The target is an HTH LytTR-type domain-containing protein from Pedobacter.

Target sequence: MSNAVCKLKIRDINYLEALGDYVKINVDEQDHTIHSSLKTIEKKLPVDIFLRVHRSFIINISKIDKVEGKTLVINNNLIPVSDAYKADLNKRMNCW

Starting nanobody, numbered sequentially along the chain: EVQLVESGGGLVQAGGSLRLSCVASGITIEDAALAWYRQPPGNERDWVATIAEDLTSYADSVKGRFTVSRDNAKNTLYLQMNSLEPEDTATYYCWDFDNQIWGQGTLVTVSS

A model of the two together, with the target as the first chain:
Amino acid sequence: MSNAVCKLKIRDINYLEALGDYVKINVDEQDHTIHSSLKTIEKKLPVDIFLRVHRSFIINISKIDKVEGKTLVINNNLIPVSDAYKADLNKRMNCW
Amino acid sequence: EVQLVESGGGLVQAGGSLRLSCVASGITIEDAALAWYRQPPGNERDWVATIAEDLTSYADSVKGRFTVSRDNAKNTLYLQMNSLEPEDTATYYCWDFDNQIWGQGTLVTVSS
Repeated sequence: MSNAVCKLKIRDINYLEALGDYVKINVDEQDHTIHSSLKTIEKKLPVDIFLRVHRSFIINISKIDKVEGKTLVINNNLIPVSDAYKADLNKRMNCW
Repeated sequence: EVQLVESGGGLVQAGGSLRLSCVASGITIEDAALAWYRQPPGNERDWVATIAEDLTSYADSVKGRFTVSRDNAKNTLYLQMNSLEPEDTATYYCWDFDNQIWGQGTLVTVSS
């Protein structure tokens, strides 16, 4: 498995998803999987571009297509938002 | 104490149909954000479908052929798979985003 995070353009990442011991990195062309954690990766990501919205998800704020209730739509994917993160998400969305 | 148990897998010929079930305990299916994933032999787990609130979404490779739904009375998540292709051969897992748990999986084999 290549070190896909080091080779990807940060702005092309739509979201990152924790799946056990792996993180799936969603981009438009194809997903990449790395052996890591969201906690570790979150510290390396620009906070002005990415936001943790769930224990299983970090999303690229500019890629949000729609917000419905506690669910985000990003690149035809449904991303749940935990109650703990909803206030931060609302603040980031309202800064438009 | 959250548990997910998949069933309904088996051997089916191309063009056929199967319905998979994921029975939940320790959570209420109606309120949960849940997904189906599948792991083809020798490959990584791939996303198939998600249901959250009243919304559903599907991977492009299954769109129009697979339908995810819930039966709240039975606390069960379903995946209806139609027009099956050999490329759909995989172990299918249900996933609970909030509790970060998988079921044990159910094997689907689609033959030519």

All structures and binding effects described here come from prediction, and none has been measured.

## Mutant 1: F97W and Q100F

Both mutations fall in the binder's CDR3. F97 packs against target F57 and P80, with a backbone hydrogen bond to S56, while Q100 lies against target R55 and hydrogen-bonds to it and S56.

Given this pair, the mutant is expected to fall far short of the starting design, our baseline. No reliable binding mode emerges. Tryptophan adds bulk and phenylalanine removes a polar amide, so either could be responsible.

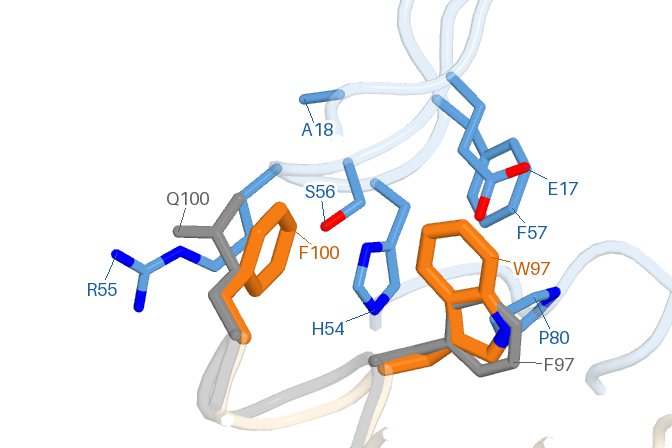
F97W and Q100F overlaid on the baseline pose, with old side chains gray, new ones orange and target residues, including R55, S56, F57 and P80, blue. Only one of the repeated predictions is pictured each time, with dashes for its possible hydrogen bonds; the text follows the consensus of the predictions, so the two can differ.

## Mutant 2: T56V, S57A and N99Y

In the binder's CDR2, T56 grazes target L78, and S57 packs against L78 while hydrogen-bonding to the N76 backbone. N99, in CDR3, has no steady partner.

With these mutations, predicted affinity climbs, and this becomes the baseline. V56 still only grazes L78, A57 keeps the packing without the hydrogen bond, and Y99 finds no stable contact. Less polar surroundings may suit the leucine, but the contacts don't explain the gain or single out one mutation.

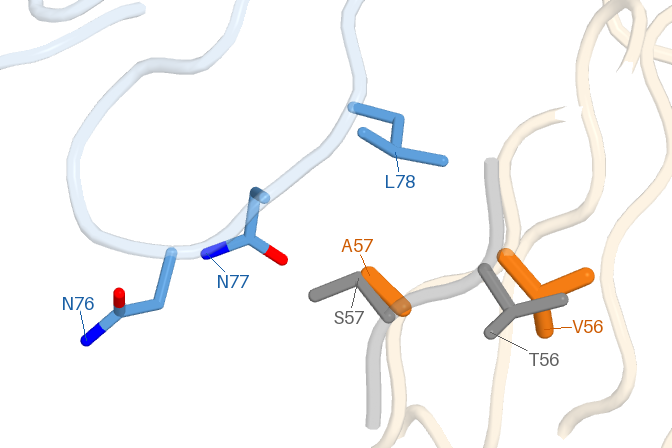
S57A and T56V beside target N76, N77 and L78.

## Mutant 3: D54G, A57S and Q100F

Binder D54, in CDR2, makes no steady target contact. A57 rests on target L78, and Q100 hydrogen-bonds to target R55 and S56.

What follows in the prediction is severely impaired binding, with no dependable pose. Serine at 57 was tolerated at the start, so I suspect the lost glutamine, although glycine could also loosen CDR2.

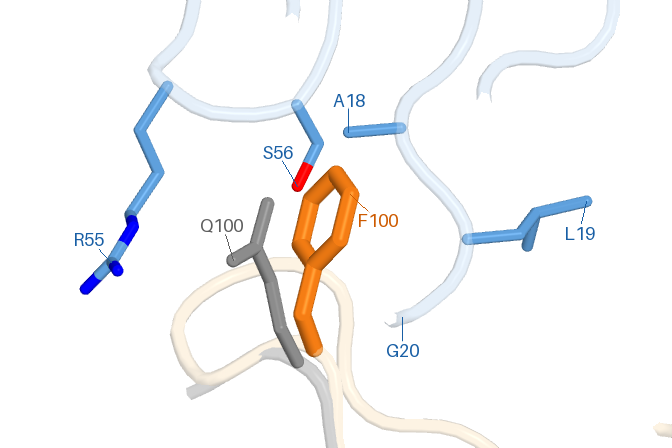
Q100F overlaid on the baseline pose near target A18, R55 and S56.

## Mutant 4: F97W

Here only binder F97 changes, the residue that packs against target F57 and P80.

The binder bearing F97W is predicted to underperform the baseline badly and cannot be placed with confidence. Tryptophan is therefore damaging by itself. Its backbone could still bond to target S56, so the likelier problem is fitting the larger indole.

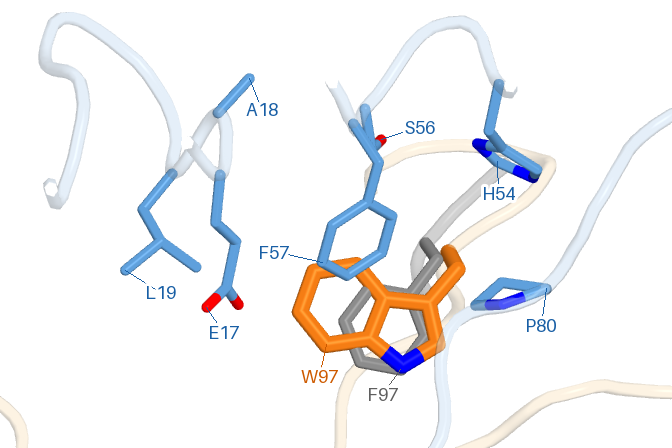
F97W among target H54, S56, F57 and P80.

## Mutant 5: Q100L

Leucine replaces binder Q100, which both packs against target R55 and hydrogen-bonds to R55 and S56.

The Q100L mutant is expected to lose a great deal of affinity, and its orientation on the target is uncertain. Leucine is about the right size but has no polar tip, suggesting that this loop of the target needs a hydrogen-bonding partner.

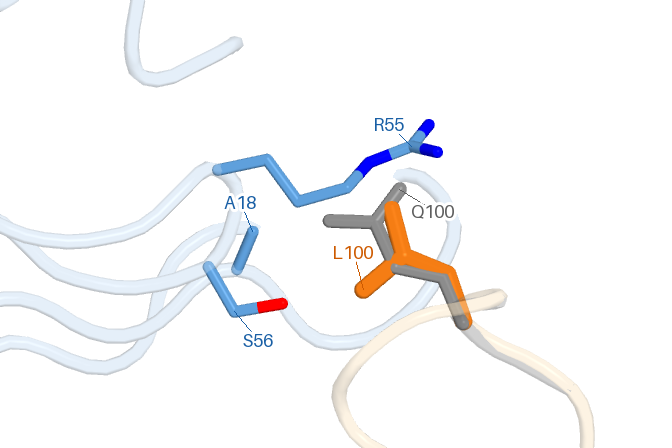
Q100L overlaid on the baseline pose beside target A18, R55 and S56.

## Mutant 6: A57I and Q100R

Binder A57 sits against target L78, and Q100 engages target R55 and S56.

Given these mutations, computed binding falls well below the baseline, without a credible pose. Arginine can donate hydrogen bonds, but it would bring positive charge next to target R55. Isoleucine may also crowd L78, and we can't separate the two effects.

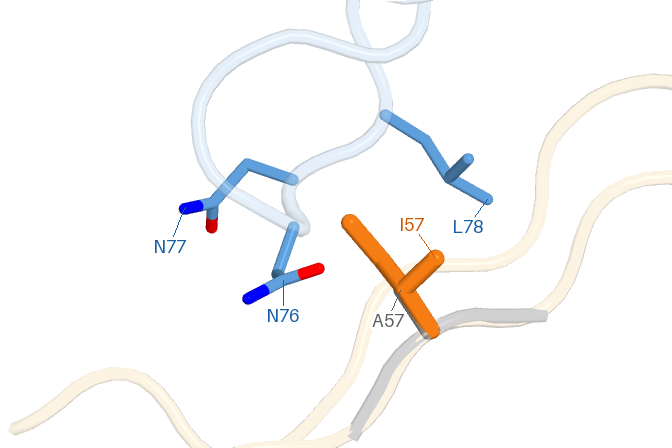
A57I overlaid on the baseline pose near target N76, N77 and L78.

## Mutant 7: E53D, L55F and F97Y

Binder E53, in CDR2, packs against target K70 and hydrogen-bonds to the K70 and T71 backbones and the T71 side chain. Binder L55 touches target E68, T71 and L78, while F97 contacts F57 and P80.

When all three change, predicted affinity drops steeply and no clear binding mode remains. Each substitution looks conservative, yet aspartate shortens the reach, phenylalanine adds bulk and tyrosine puts a hydroxyl near nonpolar groups. Any of these might matter.

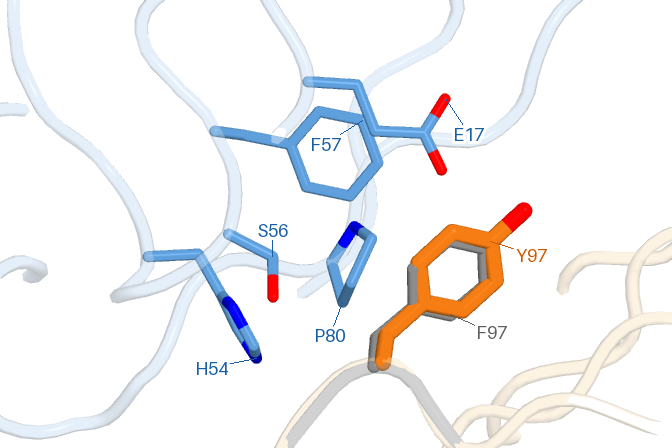
F97Y overlaid on the baseline pose among target H54, S56, F57 and P80.

## Mutant 8: Q100G

This removes the side chain that binder Q100 extends to target R55 and S56.

The predicted result is weaker binding than the baseline. G100 only brushes R55, and the glutamine's hydrogen bonds are gone. The backbone of binder Y99 gains a bond to R55, while E53 loses its bond to the target T71 backbone. Glycine costs less than leucine did, perhaps because it leaves the polar site open instead of covering it with hydrocarbon.

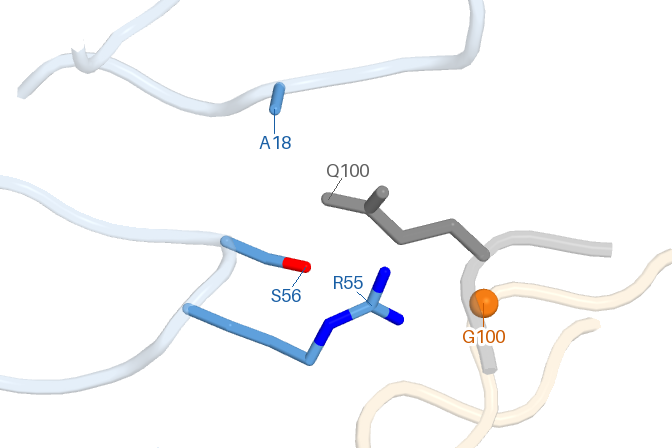
Q100G beside target A18, R55 and S56.

## Mutant 9: L55I and A57I

Both binder residues pack against target L78, and L55 also reaches E68 and T71.

The binder bearing these isoleucines is expected to do far worse than the baseline, and its placement is unresolved. Hydrophobicity alone is apparently insufficient here. Branching close to the backbone may fit poorly against the target's strands, though neither mutation is tested alone.

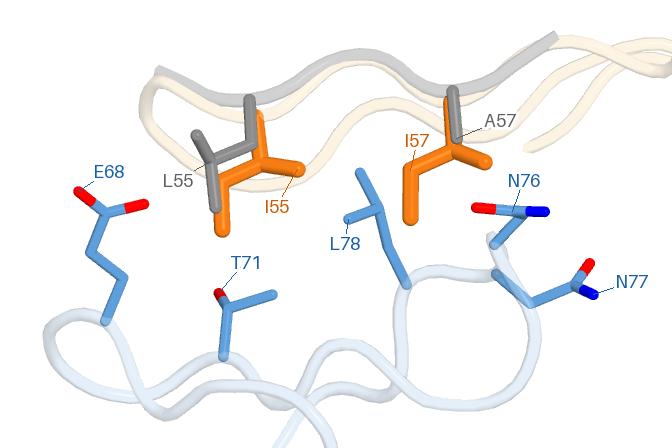
L55I and A57I overlaid on the baseline pose near target E68, T71 and L78.

## Mutant 10: F97M

Methionine replaces the binder phenylalanine that packs against target F57 and P80 and bonds through its backbone to S56.

The F97M mutant is predicted to gain affinity and becomes the baseline. M97 keeps all those contacts, and binder Q100 adds a hydrogen bond to the target R55 backbone. A slim, flexible side chain probably lets CDR3 settle more closely, which would also fit the trouble with tryptophan.

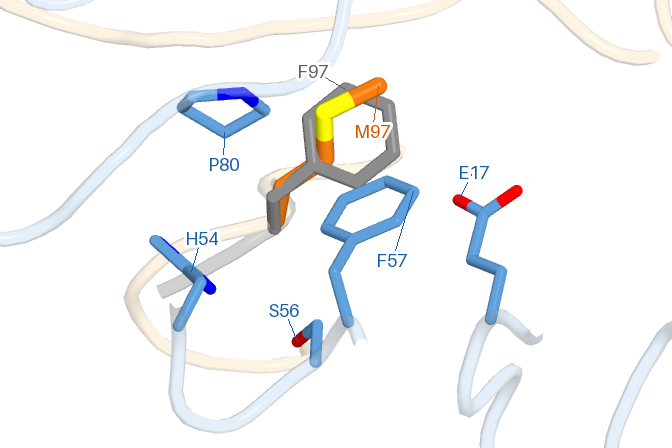
F97M among target H54, S56, F57 and P80.

## Mutant 11: D98N

Binder D98, in CDR3, hydrogen-bonds to target H54 and, through its backbone, to R55.

Given D98N, the mutant is expected to fall far short of the baseline, with no trustworthy pose. Asparagine has almost the same shape, so the carboxylate probably matters, as an acceptor for H54 or as a negative charge near R55.

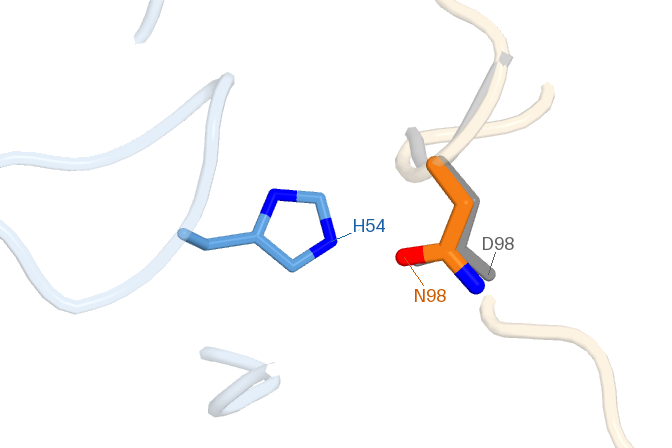
D98N overlaid on the baseline pose beside target H54.

## Mutant 12: L55R

Arginine replaces binder L55, which packs across target E68, T71 and L78.

With this mutation, predicted affinity falls sharply and the binder has no well-defined position. One could imagine a salt bridge to E68, but the leucine's nonpolar packing seems more valuable. Target K66 is also nearby and might repel the new charge.

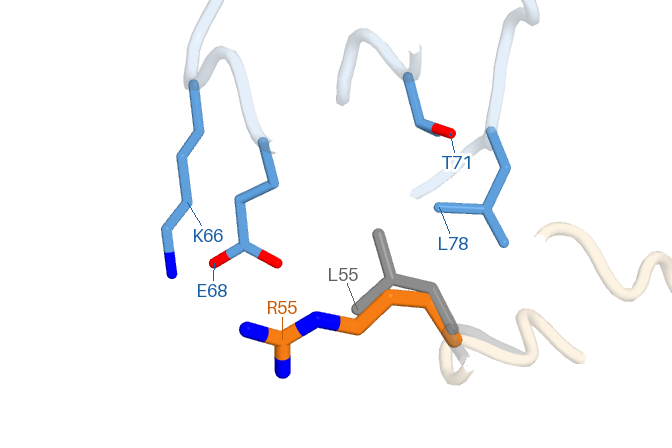
L55R overlaid on the baseline pose near target K66, E68, T71 and L78.

## Mutant 13: L55I, V56P and D98G

Binder L55 contacts target E68, T71 and L78, and V56 skims L78. D98 hydrogen-bonds to target H54 and R55.

What follows is a large predicted loss of binding, with no convincing pose. Removing the carboxylate could be enough, judging from D98N, but proline and isoleucine may also distort CDR2.

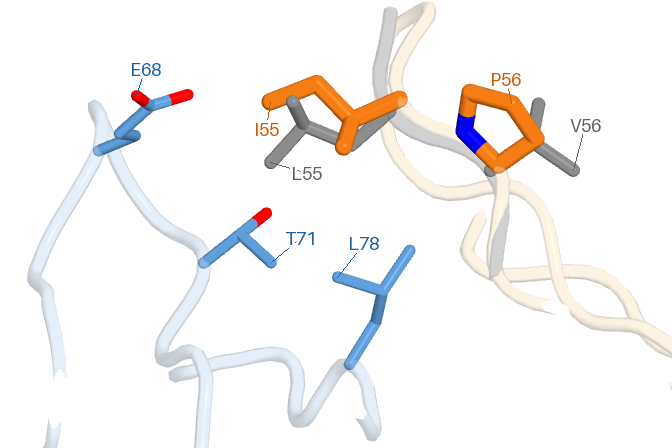
L55I and V56P overlaid on the baseline pose near target E68, T71 and L78.

## Mutant 14: A52I and Y99N

Binder A52, in CDR2, only just reaches target T71 and L78. Y99 lightly touches target R55, and its mutation restores the starting residue.

The binder bearing both is predicted to outperform the baseline and takes its place. I52 packs against target L78 and P80, while N99 remains marginal. Binder E53 loses its packing on K70 and its bonds to the K70 and T71 backbones, so those appear dispensable. Filling a hydrophobic gap at 52 is the plausible explanation, although that mutation isn't isolated.

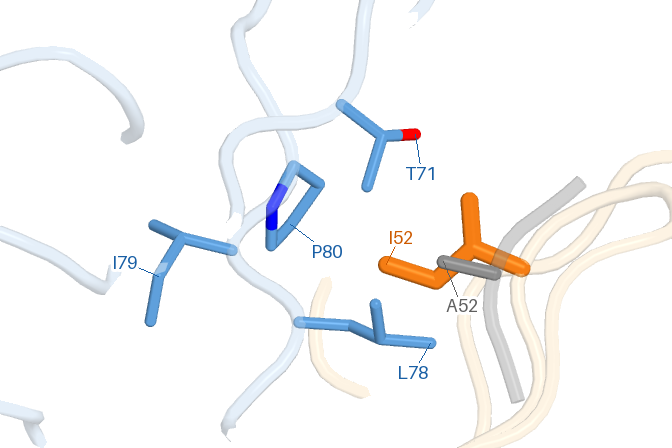
A52I beside target T71, L78, I79 and P80.

## Mutant 15: I52Q and L55F

Binder I52 lies against target L78 and P80, and L55 against E68, T71 and L78.

This mutant is expected to lose much of its affinity, and no reliable pose is found. Glutamine would put an amide on a nonpolar surface, while phenylalanine may be too broad for the leucine's space. Either could upset the packing around L78.

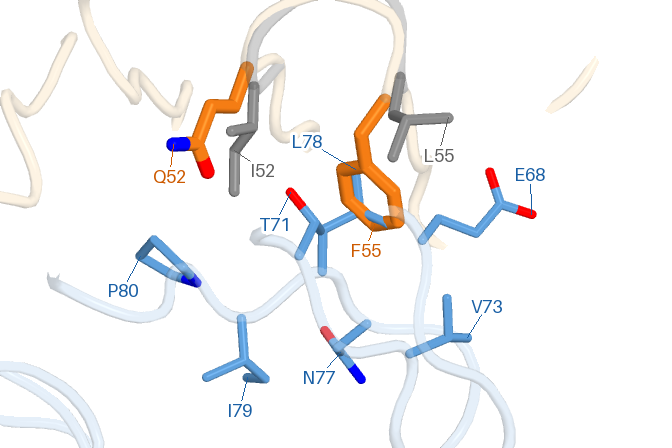
I52Q and L55F overlaid on the baseline pose near target E68, T71, L78 and P80.

## Mutant 16: I52F, D98W and Q100S

Binder I52 packs against target L78 and P80. D98 hydrogen-bonds to target H54 and R55, and Q100 to R55 and S56.

Given these mutations, predicted binding is far below the baseline and the orientation is undetermined. Tryptophan removes the carboxylate, serine probably lacks glutamine's reach, and phenylalanine may overfill position 52. Their shares of the loss are unknown.

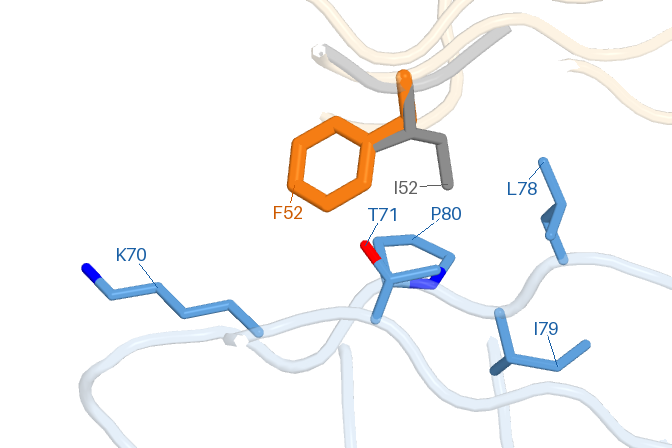
I52F overlaid on the baseline pose near target T71, L78, I79 and P80.

## Mutant 17: L55A and Q100E

Binder L55 spans target E68, T71 and L78. Q100 packs against target R55 and hydrogen-bonds to its backbone and side chain, as well as to S56.

With both replaced, computed affinity drops heavily. A55 retains only the L78 contact. E100 still packs against R55, forms a salt bridge with it and bonds to S56, but loses the bond to the R55 backbone. The salt bridge apparently cannot offset what is lost, though either mutation could be the main cost.

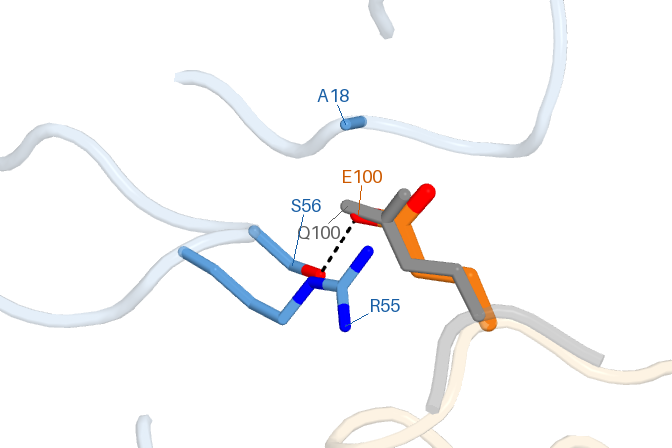
Q100E beside target A18, R55 and S56.

## What this target wants from a binder

The best design is mutant 14, which carries A52I, T56V, S57A and F97M. It is predicted to bind far better than the starting nanobody, with moderate confidence in the interface.

Final sequence: EVQLVESGGGLVQAGGSLRLSCVASGITIEDAALAWYRQPPGNERDWVATIIEDLVAYADSVKGRFTVSRDNAKNTLYLQMNSLEPEDTATYYCWDMDNQIWGQGTLVTVSS

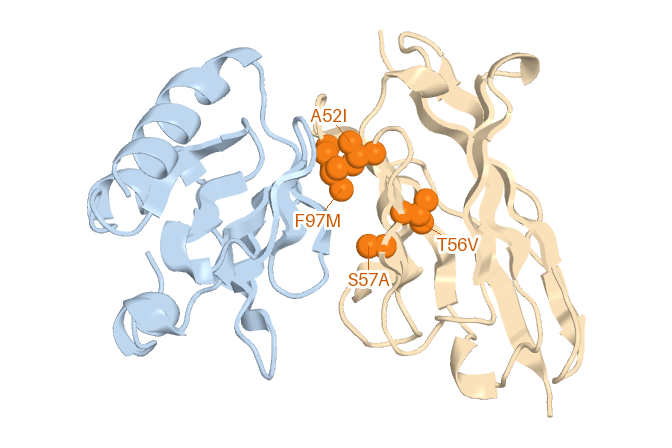
The final complex, with the target pale blue, the binder pale orange and the side chains that differ from the start as orange spheres.

The predictions favor close, mostly aliphatic packing over target L78, P80 and F57. The binder supplies this with isoleucine at 52, leucine at 55, a small residue at 57 and methionine at 97, supported by A33 and T50. Tryptophan at 97 and arginine at 55 are each unfavorable alone. Other replacements at 55, glutamine or phenylalanine at 52, and isoleucine at 57 fare badly only in combinations, so the case against them is less direct.

At target H54, R55 and S56, the predictions favor specific polar partners: a carboxylate at binder 98, glutamine at 100 and the backbone hydrogen bond from 97. Avoid neutralizing D98, or making position 100 hydrophobic or removing its side chain. Binder positions 56 and 99 contribute little direct contact.

Around these sites, binder Y37, W95 and W102 pack against target L19, Y37 hydrogen-bonds to target E17, binder E44 bonds to target T33, and binder W47 rests on target N77. These positions were never varied, so their preferences remain untested.